# Swap by swap: a minibinder against a bacterial four-helix bundle protein

We begin with a helical minibinder of 70 residues, lying with its first helix against its target, a bacterial four-helix bundle protein.

Target: MGTIKRFEEIEGWQTARELTRLVYALSKEGEFSRDFGLCNQMRRAAVSIMSNIAEGFESRTQRLFIEFLGRARGSAGELSSQAYVALDAGYIHQSQFTQLFDLCQKCSRQITGFMAYLKTYPDQNRLREDEGDYRID

Starting design: MTEEEALFKMSNLAGYAITNEDVDEDITFEEFKELMKKAYEEGFTNVDPDDFSDEELELMYKAFKKMLFQ

In silico complex, binder last:
Amino acid sequence: MGTIKRFEEIEGWQTARELTRLVYALSKEGEFSRDFGLCNQMRRAAVSIMSNIAEGFESRTQRLFIEFLGRARGSAGELSSQAYVALDAGYIHQSQFTQLFDLCQKCSRQITGFMAYLKTYPDQNRLREDEGDYRID
Amino acid sequence: MTEEEALFKMSNLAGYAITNEDVDEDITFEEFKELMKKAYEEGFTNVDPDDFSDEELELMYKAFKKMLFQ
């Protein structure tokens, strides 16, 4: 019953998809769309959340899954920081910033909770590796 | 309800507690239920404590603490 069979079932991924839709919608308009550097950075960060969750889900080991989830959470933090840049540059309004930032925080919390779940109840369909390997990186 | 189901159901509440709340090891069962209700009402979780028996809530409480404090 709690076993996830597809990465689309992971709530953090679903929130990241909402984030990505919002980033593309906001960054395709006005002066924002002409700042190619910031647009590319924010779009990459949003897409990276989704792709890291999916790649982790498809990995062979619990250690790799958790590592990719950590990368996904890092990308959510990166995007939340970039939202300030878009706000300060005048590309988005305060209400749009709040919407984007709150989704980043929600996504980060969901990923954190999922990592805690995996550490407590490892996915039975993955190979377990020596836990010492986590400390080497 | 199995331990795995309880752990899975509590994953979002654990993430909520880890990032947003000052939750310590001494959290009582009643305080846990209040936190669970708060997170549900804020829309962060979709697990409403009112939908579960006391027996189920006790399993969820143990799973929650295991994820946070091991």

Every structure here, like every gain, loss or tie, is a computational estimate rather than a measurement.

Along the binder's helix 1, Glu4, Leu7 and Phe8 gather around the target's Tyr117, Asn12 hydrogen-bonds to the target's Glu11, and Ile18 and Thr19 rest on the target's Thr112. Phe44, in a binder loop, lies against the target's Arg109. From the binder's helix 3, Lys66 and Met67 reach the target's Thr120. This design is our current lead until a mutant beats it.

## 1. Tyrosine in place of Phe8

Q: The binder's Phe8, in helix 1, rests against the target's Ile4 and Tyr117. A colleague thinks tyrosine here would bind more poorly. Is that so?

A: No, predicted binding is comparable, and the current lead stands. Tyrosine keeps both contacts, presumably because it offers the same ring, although the binder's Glu4 loses its hydrogen bond to the backbone of the target's Gly2.

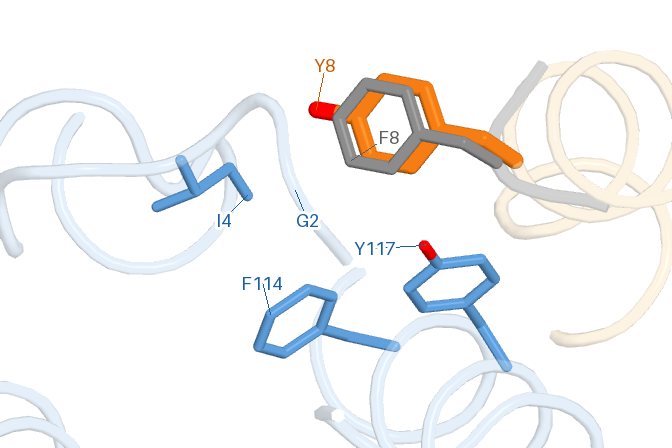
Tyrosine (orange) in place of the binder's Phe8 (gray), with the target's Gly2, Ile4, Phe114 and Tyr117 in blue. In every panel, a dashed line is a polar contact in that particular model; some don't hold up in repeat predictions, and the text doesn't count them.

## 2. Histidine in place of Phe8

Q: Would histidine in place of the binder's Phe8, against the same target residues, Ile4 and Tyr117, bind any differently?

A: Yes, more weakly, by prediction. Histidine still meets the target's Tyr117 but loses Ile4. Its smaller, more polar ring probably covers this hydrophobic patch less well.

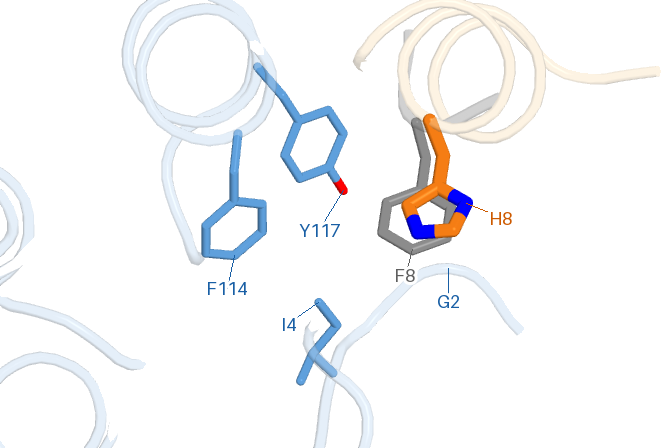
Histidine in place of the binder's Phe8, with the target's Gly2, Ile4, Phe114 and Tyr117.

## 3. Arginine in place of Asn46

Q: Asn46, in a binder loop, only grazes the target's Glu11. Is a mutant with arginine here worth making for tighter binding?

A: Probably not, since modelled binding looks unchanged. Opposite charges might have paired, but the arginine finds no lasting contact with the target.

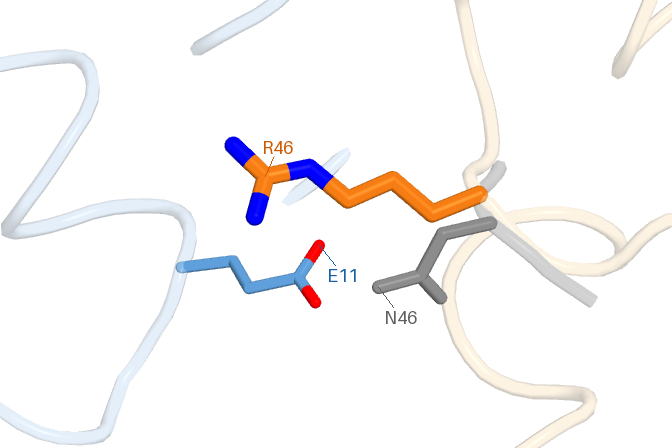
Arginine in place of the binder's Asn46, with the target's Glu11.

## 4. Tyrosine in place of Leu7

Q: The binder's Leu7, in helix 1, nestles among the target's Tyr117, Thr120 and Tyr121. What does tyrosine in its place do to affinity?

A: It lowers the predicted affinity. Tyrosine touches the same residues, but the binder's Glu4 loses its hydrogen bond to the target's Tyr117, while the backbone of the binder's Gly43 gains one to the target's Lys106. The larger ring may disturb the fit of its neighbours.

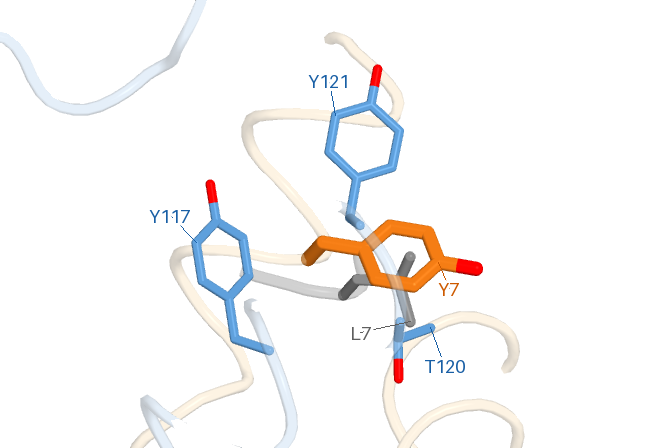
Tyrosine in place of the binder's Leu7, with the target's Tyr117, Thr120 and Tyr121.

## 5. Glutamine in place of Thr19

Q: Farther along helix 1, the binder's Thr19 leans on the target's Arg109 and Thr112. What should we expect from glutamine in its place?

A: Binding is expected to match the current lead's. Glutamine keeps those contacts and hydrogen-bonds to the target's Ser108 and Thr112, while the binder's Glu4 loses its bond to the target's Gly2 backbone. The new bonds may do little more than replace bonds to water.

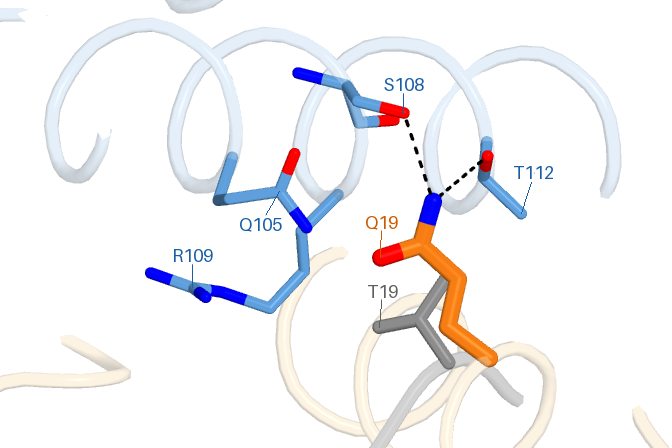
Glutamine in place of the binder's Thr19, with the target's Gln105, Ser108, Arg109 and Thr112.

## 6. Alanine in place of Gly15

Q: The binder's Gly15, in helix 1, has only faint contact with the target's Arg109, Thr112 and Gly113. Plainly, does alanine here help or harm?

A: It harms predicted binding greatly. The mutant cannot be placed on the target with confidence, so we have no new contacts to inspect. One plausible reason is that the two helices pass too closely here to admit even a methyl group.

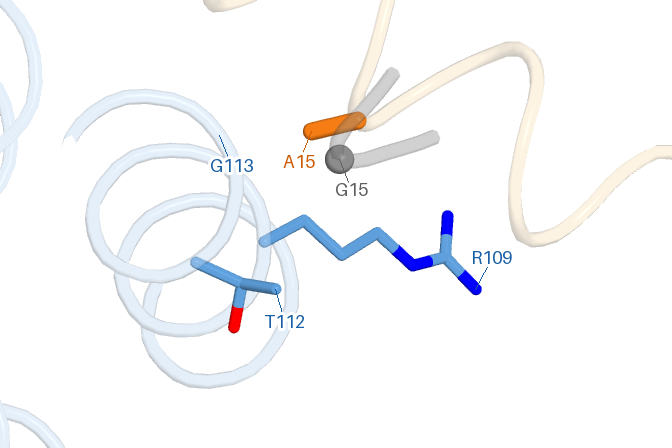
Alanine in place of the binder's Gly15, with the target's Arg109, Thr112 and Gly113.

## 7. Lysine in place of Thr19

Q: Return to the binder's Thr19, against the target's Arg109 and Thr112. Is our colleague justified in thinking that lysine here weakens binding?

A: No, computed binding is about the same. Lysine keeps only the Arg109 contact, and the binder's Gly43 gains a backbone hydrogen bond to the target's Lys106. This position seems to tolerate longer polar side chains without profiting from them.

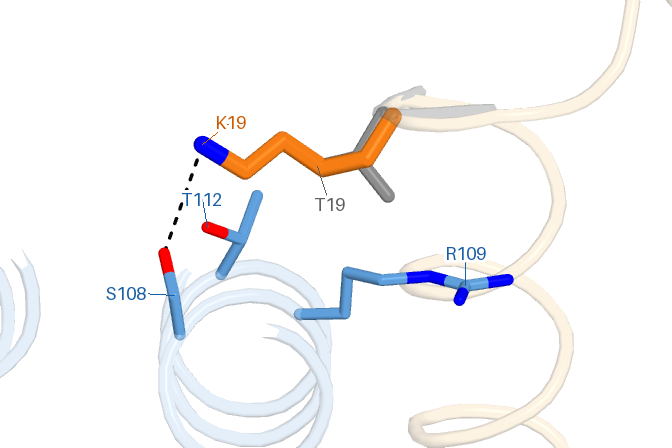
Lysine in place of the binder's Thr19, with the target's Ser108, Arg109 and Thr112.

## 8. Aspartate in place of Phe8

Q: Would it make any difference to put aspartate in place of the binder's Phe8, whose ring lies on the target's Ile4 and Tyr117?

A: Yes, predicted binding is far weaker. Aspartate merely brushes the target's Met1 and Tyr117, and the binder's Glu4 loses its hydrogen bond to that tyrosine. A short, charged group is probably a poor partner for a surface that a hydrophobic ring otherwise covers.

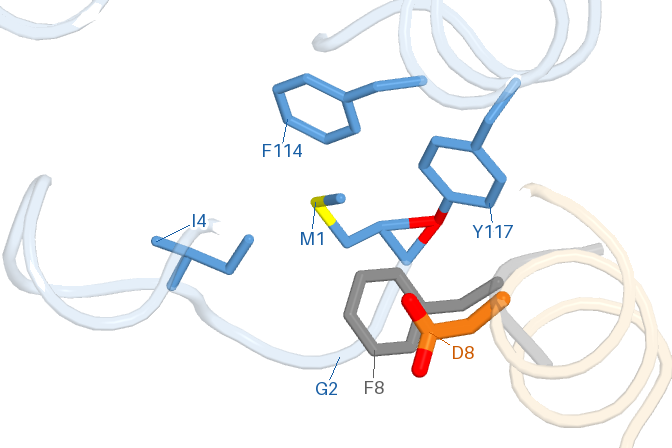
Aspartate in place of the binder's Phe8, with the target's Met1, Ile4, Phe114 and Tyr117.

## 9. Tyrosine in place of Glu4

Q: Early in helix 1, the binder's Glu4 touches the target's Gly2 and Tyr121 and hydrogen-bonds to the target's Tyr117 and Gly2 backbone. Is tyrosine here worth synthesizing?

A: No, it is predicted to bind worse. Tyrosine keeps all those interactions and also reaches the target's Met1, so the contacts do not explain the loss.

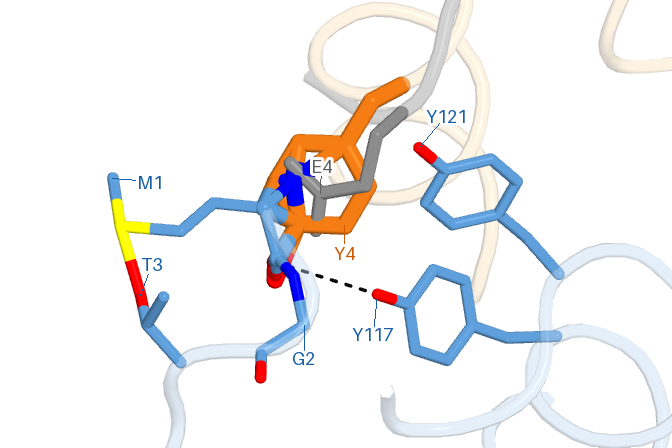
Tyrosine in place of the binder's Glu4, with the target's Met1, Gly2, Tyr117 and Tyr121.

## 10. Aspartate in place of Glu4

Q: Stay with the binder's Glu4, between the target's Gly2 and its Tyr117 and Tyr121. What does aspartate in its place do to affinity?

A: It raises the predicted affinity, and this mutant becomes the current lead. Aspartate gives up the target's Gly2 and hydrogen-bonds to both tyrosines. Being one methylene shorter, it may hold its carboxylate at a better distance from their hydroxyls.

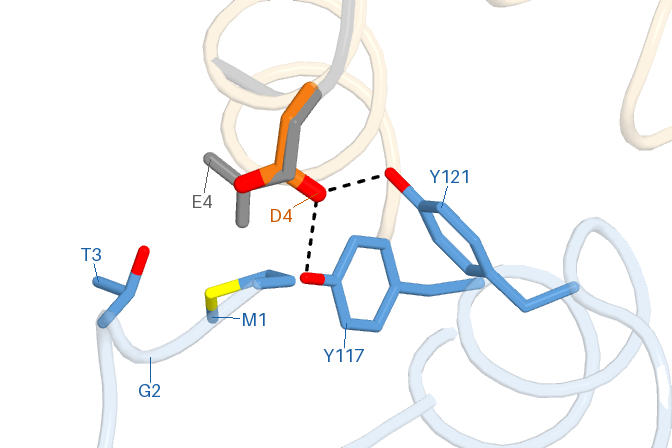
Aspartate in place of the binder's Glu4, with the target's Gly2, Thr3, Tyr117 and Tyr121.

## 11. Asparagine in place of Ser11

Q: Midway along helix 1, the binder's Ser11 skims the target's Gly113, Phe114 and Tyr117. What is the outlook for asparagine in its place?

A: Binding is expected to be poorer than the current lead's. Yet asparagine presses against the target's Phe114 and Tyr117, the binder's Asp4 settles against the target's Tyr121, and the binder's Gly43 and Phe44 engage the target's Lys106. These gains do not explain the decline; perhaps a larger polar group is costly to bury beside aromatic rings.

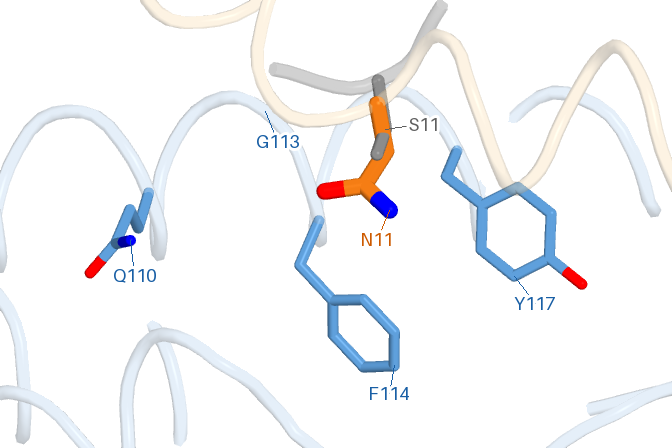
Asparagine in place of the binder's Ser11, with the target's Gln110, Gly113, Phe114 and Tyr117.

## 12. Tryptophan in place of Gln70

Q: The binder's C-terminal Gln70 hardly reaches the target's Lys119 and Thr120. Does tryptophan here help or harm?

A: It harms modelled binding. The ring lies against the target's Ala116 and Lys119, and the binder gains contacts through Ser11, Thr19 and Phe44, but its Met67 loses the target's Thr120. The bulky ring may shift the binder into a less favorable seat.

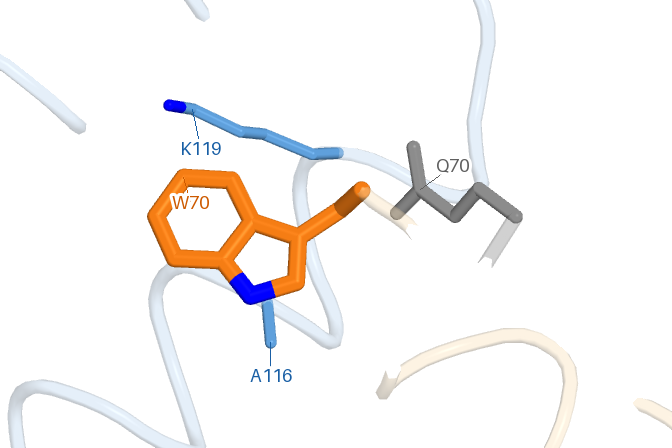
Tryptophan in place of the binder's Gln70, with the old binder laid onto the new pose, beside the target's Ala116 and Lys119.

## 13. Serine in place of Asn12

Q: The binder's Asn12, in helix 1, hydrogen-bonds to the target's Glu11. Our colleague suspects that serine here would bind more poorly. Do we agree?

A: No, it is predicted to bind far more strongly, and this mutant, which also carries Asp4, becomes the current lead. Serine keeps the bond to Glu11. Meanwhile, the binder's Asp4 gains hydrogen bonds to the backbone and side chain of the target's Thr3, and the binder's Phe8 reaches the target's Glu9. Holding the same partner with a shorter side chain probably lets helix 1 settle closer.

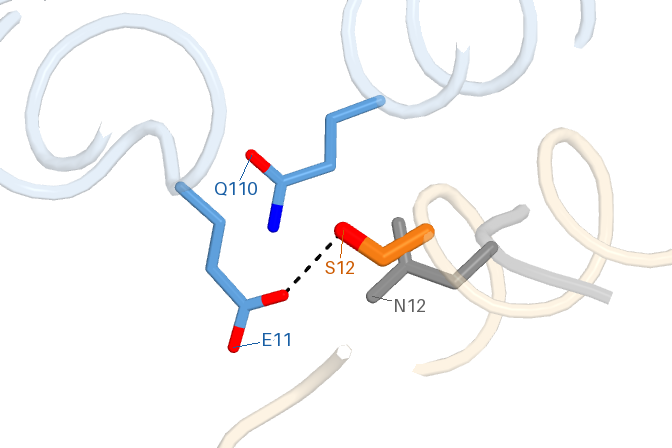
Serine in place of the binder's Asn12, with the target's Glu11 and Gln110.

## 14. Alanine in place of Ser11

Q: In the current lead, the binder's Ser11 sits against the target's Phe114 and Tyr117. Would alanine here bind any differently?

A: No, predicted binding is essentially the same, so serine stays. Alanine keeps both contacts. Taken with the asparagine mutant, this suggests that small size matters here more than the hydroxyl does.

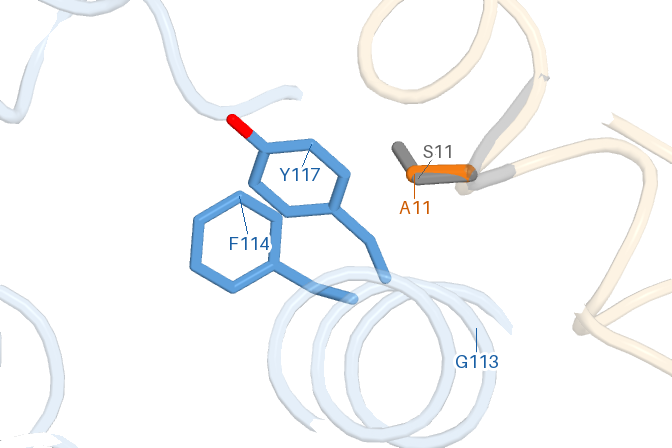
Alanine in place of the binder's Ser11, with the target's Gly113, Phe114 and Tyr117.

## 15. Isoleucine in place of Met67

Q: The binder's Met67, in helix 3, lies across the target's Ala116, Tyr117 and Thr120. Is a swap to isoleucine worth making?

A: Probably not, as computed binding looks unchanged. Isoleucine covers the same residues, so another hydrophobic side chain of similar size seems to serve. The binder's Asp4 loses its hydrogen bonds to the target's Thr3 and Tyr117, at no evident net cost.

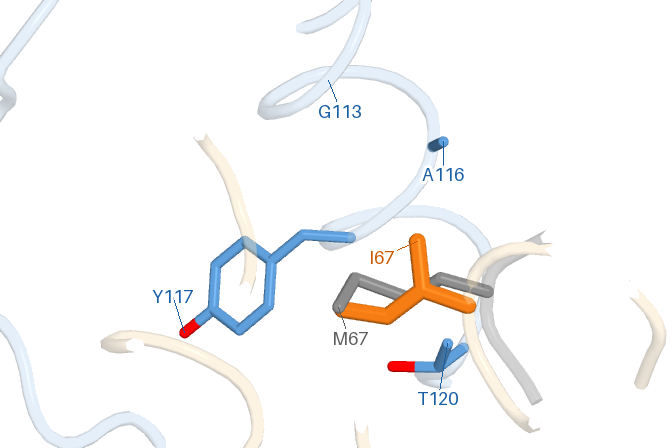
Isoleucine in place of the binder's Met67, with the target's Gly113, Ala116, Tyr117 and Thr120.

## 16. Glutamate in place of Asn20

Q: The binder's Asn20, in the loop after helix 1, makes glancing contact with the target's Arg109. What does glutamate here do to affinity?

A: It lowers the expected affinity. Glutamate forms a salt bridge with that arginine, and the binder's Asn46 gains a hydrogen bond to the target's Glu11, but the binder's Asp4 loses its bond to the target's Tyr121. The salt bridge may not repay the cost of drawing its charges out of water.

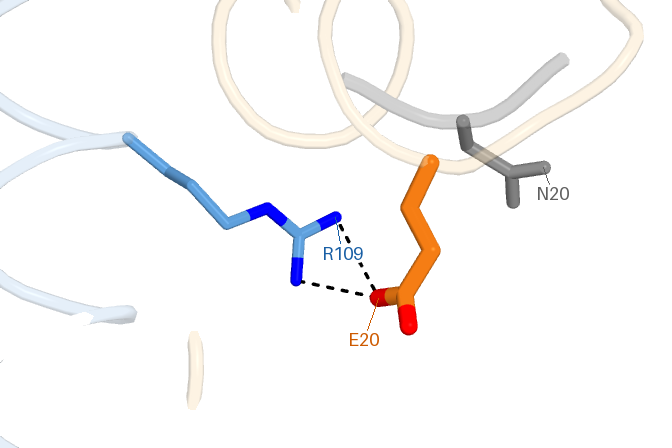
Glutamate in place of the binder's Asn20, with the target's Arg109.

## 17. Isoleucine in place of Leu7

Q: The binder's Leu7 now rests on the target's Tyr117 and Thr120. What should we expect from isoleucine in its place?

A: Predicted binding falls far below the current lead's. Isoleucine keeps the target's Tyr117 but trades Thr120 for Tyr121, which the binder's Lys66 and Met67 now also touch. The binder's Asp4 loses its bonds to the target's Thr3 and Tyr117, though mutant 15 tolerates that same loss. As with tyrosine here, the likely trouble is shape: branching next to the backbone may change how the helix sits.

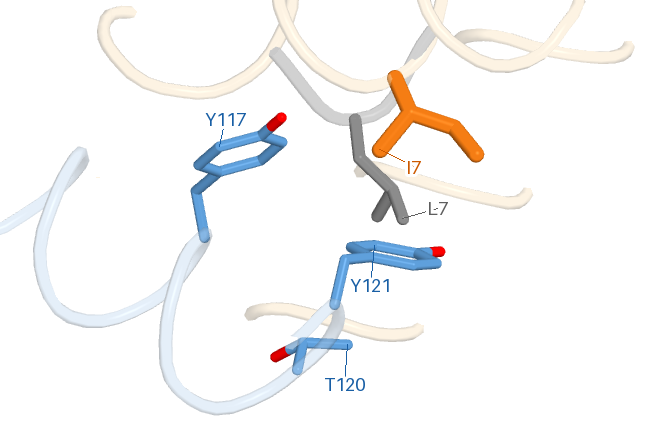
Isoleucine in place of the binder's Leu7, with the target's Tyr117, Thr120 and Tyr121.

## 18. Tyrosine in place of Phe8, alongside Asp4 and Ser12

Q: The binder's Phe8 is now surrounded by the target's Thr3, Ile4, Glu9, Phe114 and Tyr117. In this setting, does tyrosine help or harm?

A: It harms predicted binding severely. Tyrosine hydrogen-bonds to the backbone of the target's Glu9 and keeps the other neighbours. However, the binder's Ser11 loses the target's Phe114, and the binder's Phe44 and Thr45 lose hydrogen bonds to the target's Gln110 and Glu11, respectively. The same swap is neutral in the starting design, so the snugger site probably cannot take a hydroxyl without displacing the binder.

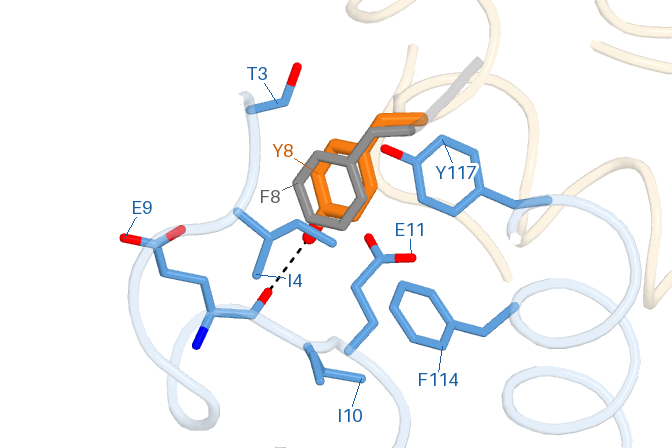
Tyrosine in place of the binder's Phe8, with the target's Thr3, Ile4, Glu9, Phe114 and Tyr117.

## 19. Glutamine in place of Asn46

Q: The binder's loop residue Asn46 now hydrogen-bonds through its backbone to the target's Glu11. Would glutamine here weaken binding, as our colleague believes?

A: No, modelled binding is comparable, and the current lead stands. Glutamine makes the same backbone bond. Since arginine is also neutral here, the side chain appears to matter little.

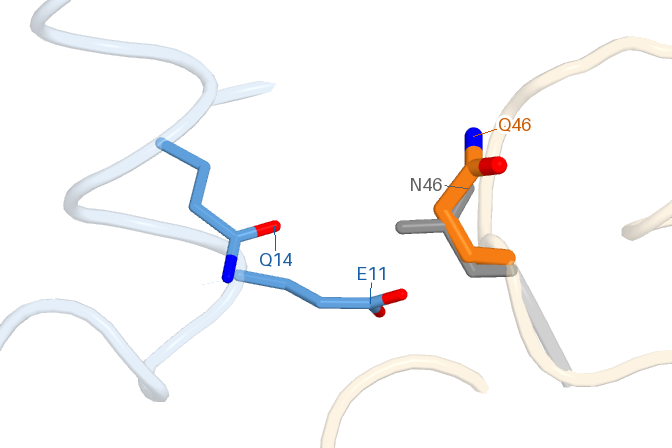
Glutamine in place of the binder's Asn46, with the target's Glu11 and Gln14.

## What this target wants from a binder

The best design is mutant 13, which carries aspartate in place of Glu4 and serine in place of Asn12. It is predicted to bind far better than the starting design, and its interface is modelled with confidence.

Final design: MTEDEALFKMSSLAGYAITNEDVDEDITFEEFKELMKKAYEEGFTNVDPDDFSDEELELMYKAFKKMLFQ

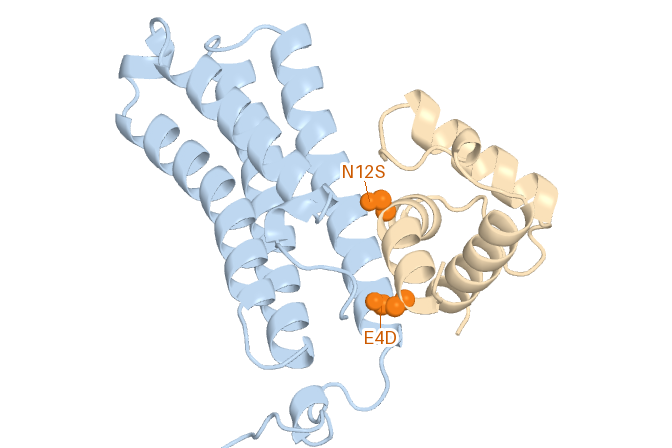
The whole final complex, with the target pale blue, the binder pale orange and the changed side chains, Asp4 and Ser12, as orange spheres.

The predictions favor a closely fitting helix 1 with short polar side chains at its hydrogen-bonding positions: aspartate at binder position 4 for the target's Thr3, Tyr117 and Tyr121, and serine at 12 for the target's Glu11. Between them, they favor leucine at 7 and phenylalanine at 8, hydrophobic shapes that meet the target's Tyr117 and its neighbours. Facing the target's Gly113 and Phe114, they favor small residues: serine or alanine at binder position 11, and glycine at 15.

Around this core, the binder's Tyr16, Ile18 and Thr19 cover the target's Arg109 and Thr112. The binder's loop from Gly43 to Asn46 engages the target's Glu11, Lys106, Arg109 and Gln110, and methionine or isoleucine at binder position 67 lies over the target's Ala116, Tyr117 and Thr120. Binder positions 19 and 46 accept the polar alternatives tried, with no predicted gain.

The predictions disfavor added bulk at binder positions 4, 11, 15 and 70, tyrosine or isoleucine at 7, more polar side chains at 8, and glutamate at 20. Several of those swaps add contacts and still lower predicted binding, whereas both swaps carried forward shorten a side chain that already makes a hydrogen bond.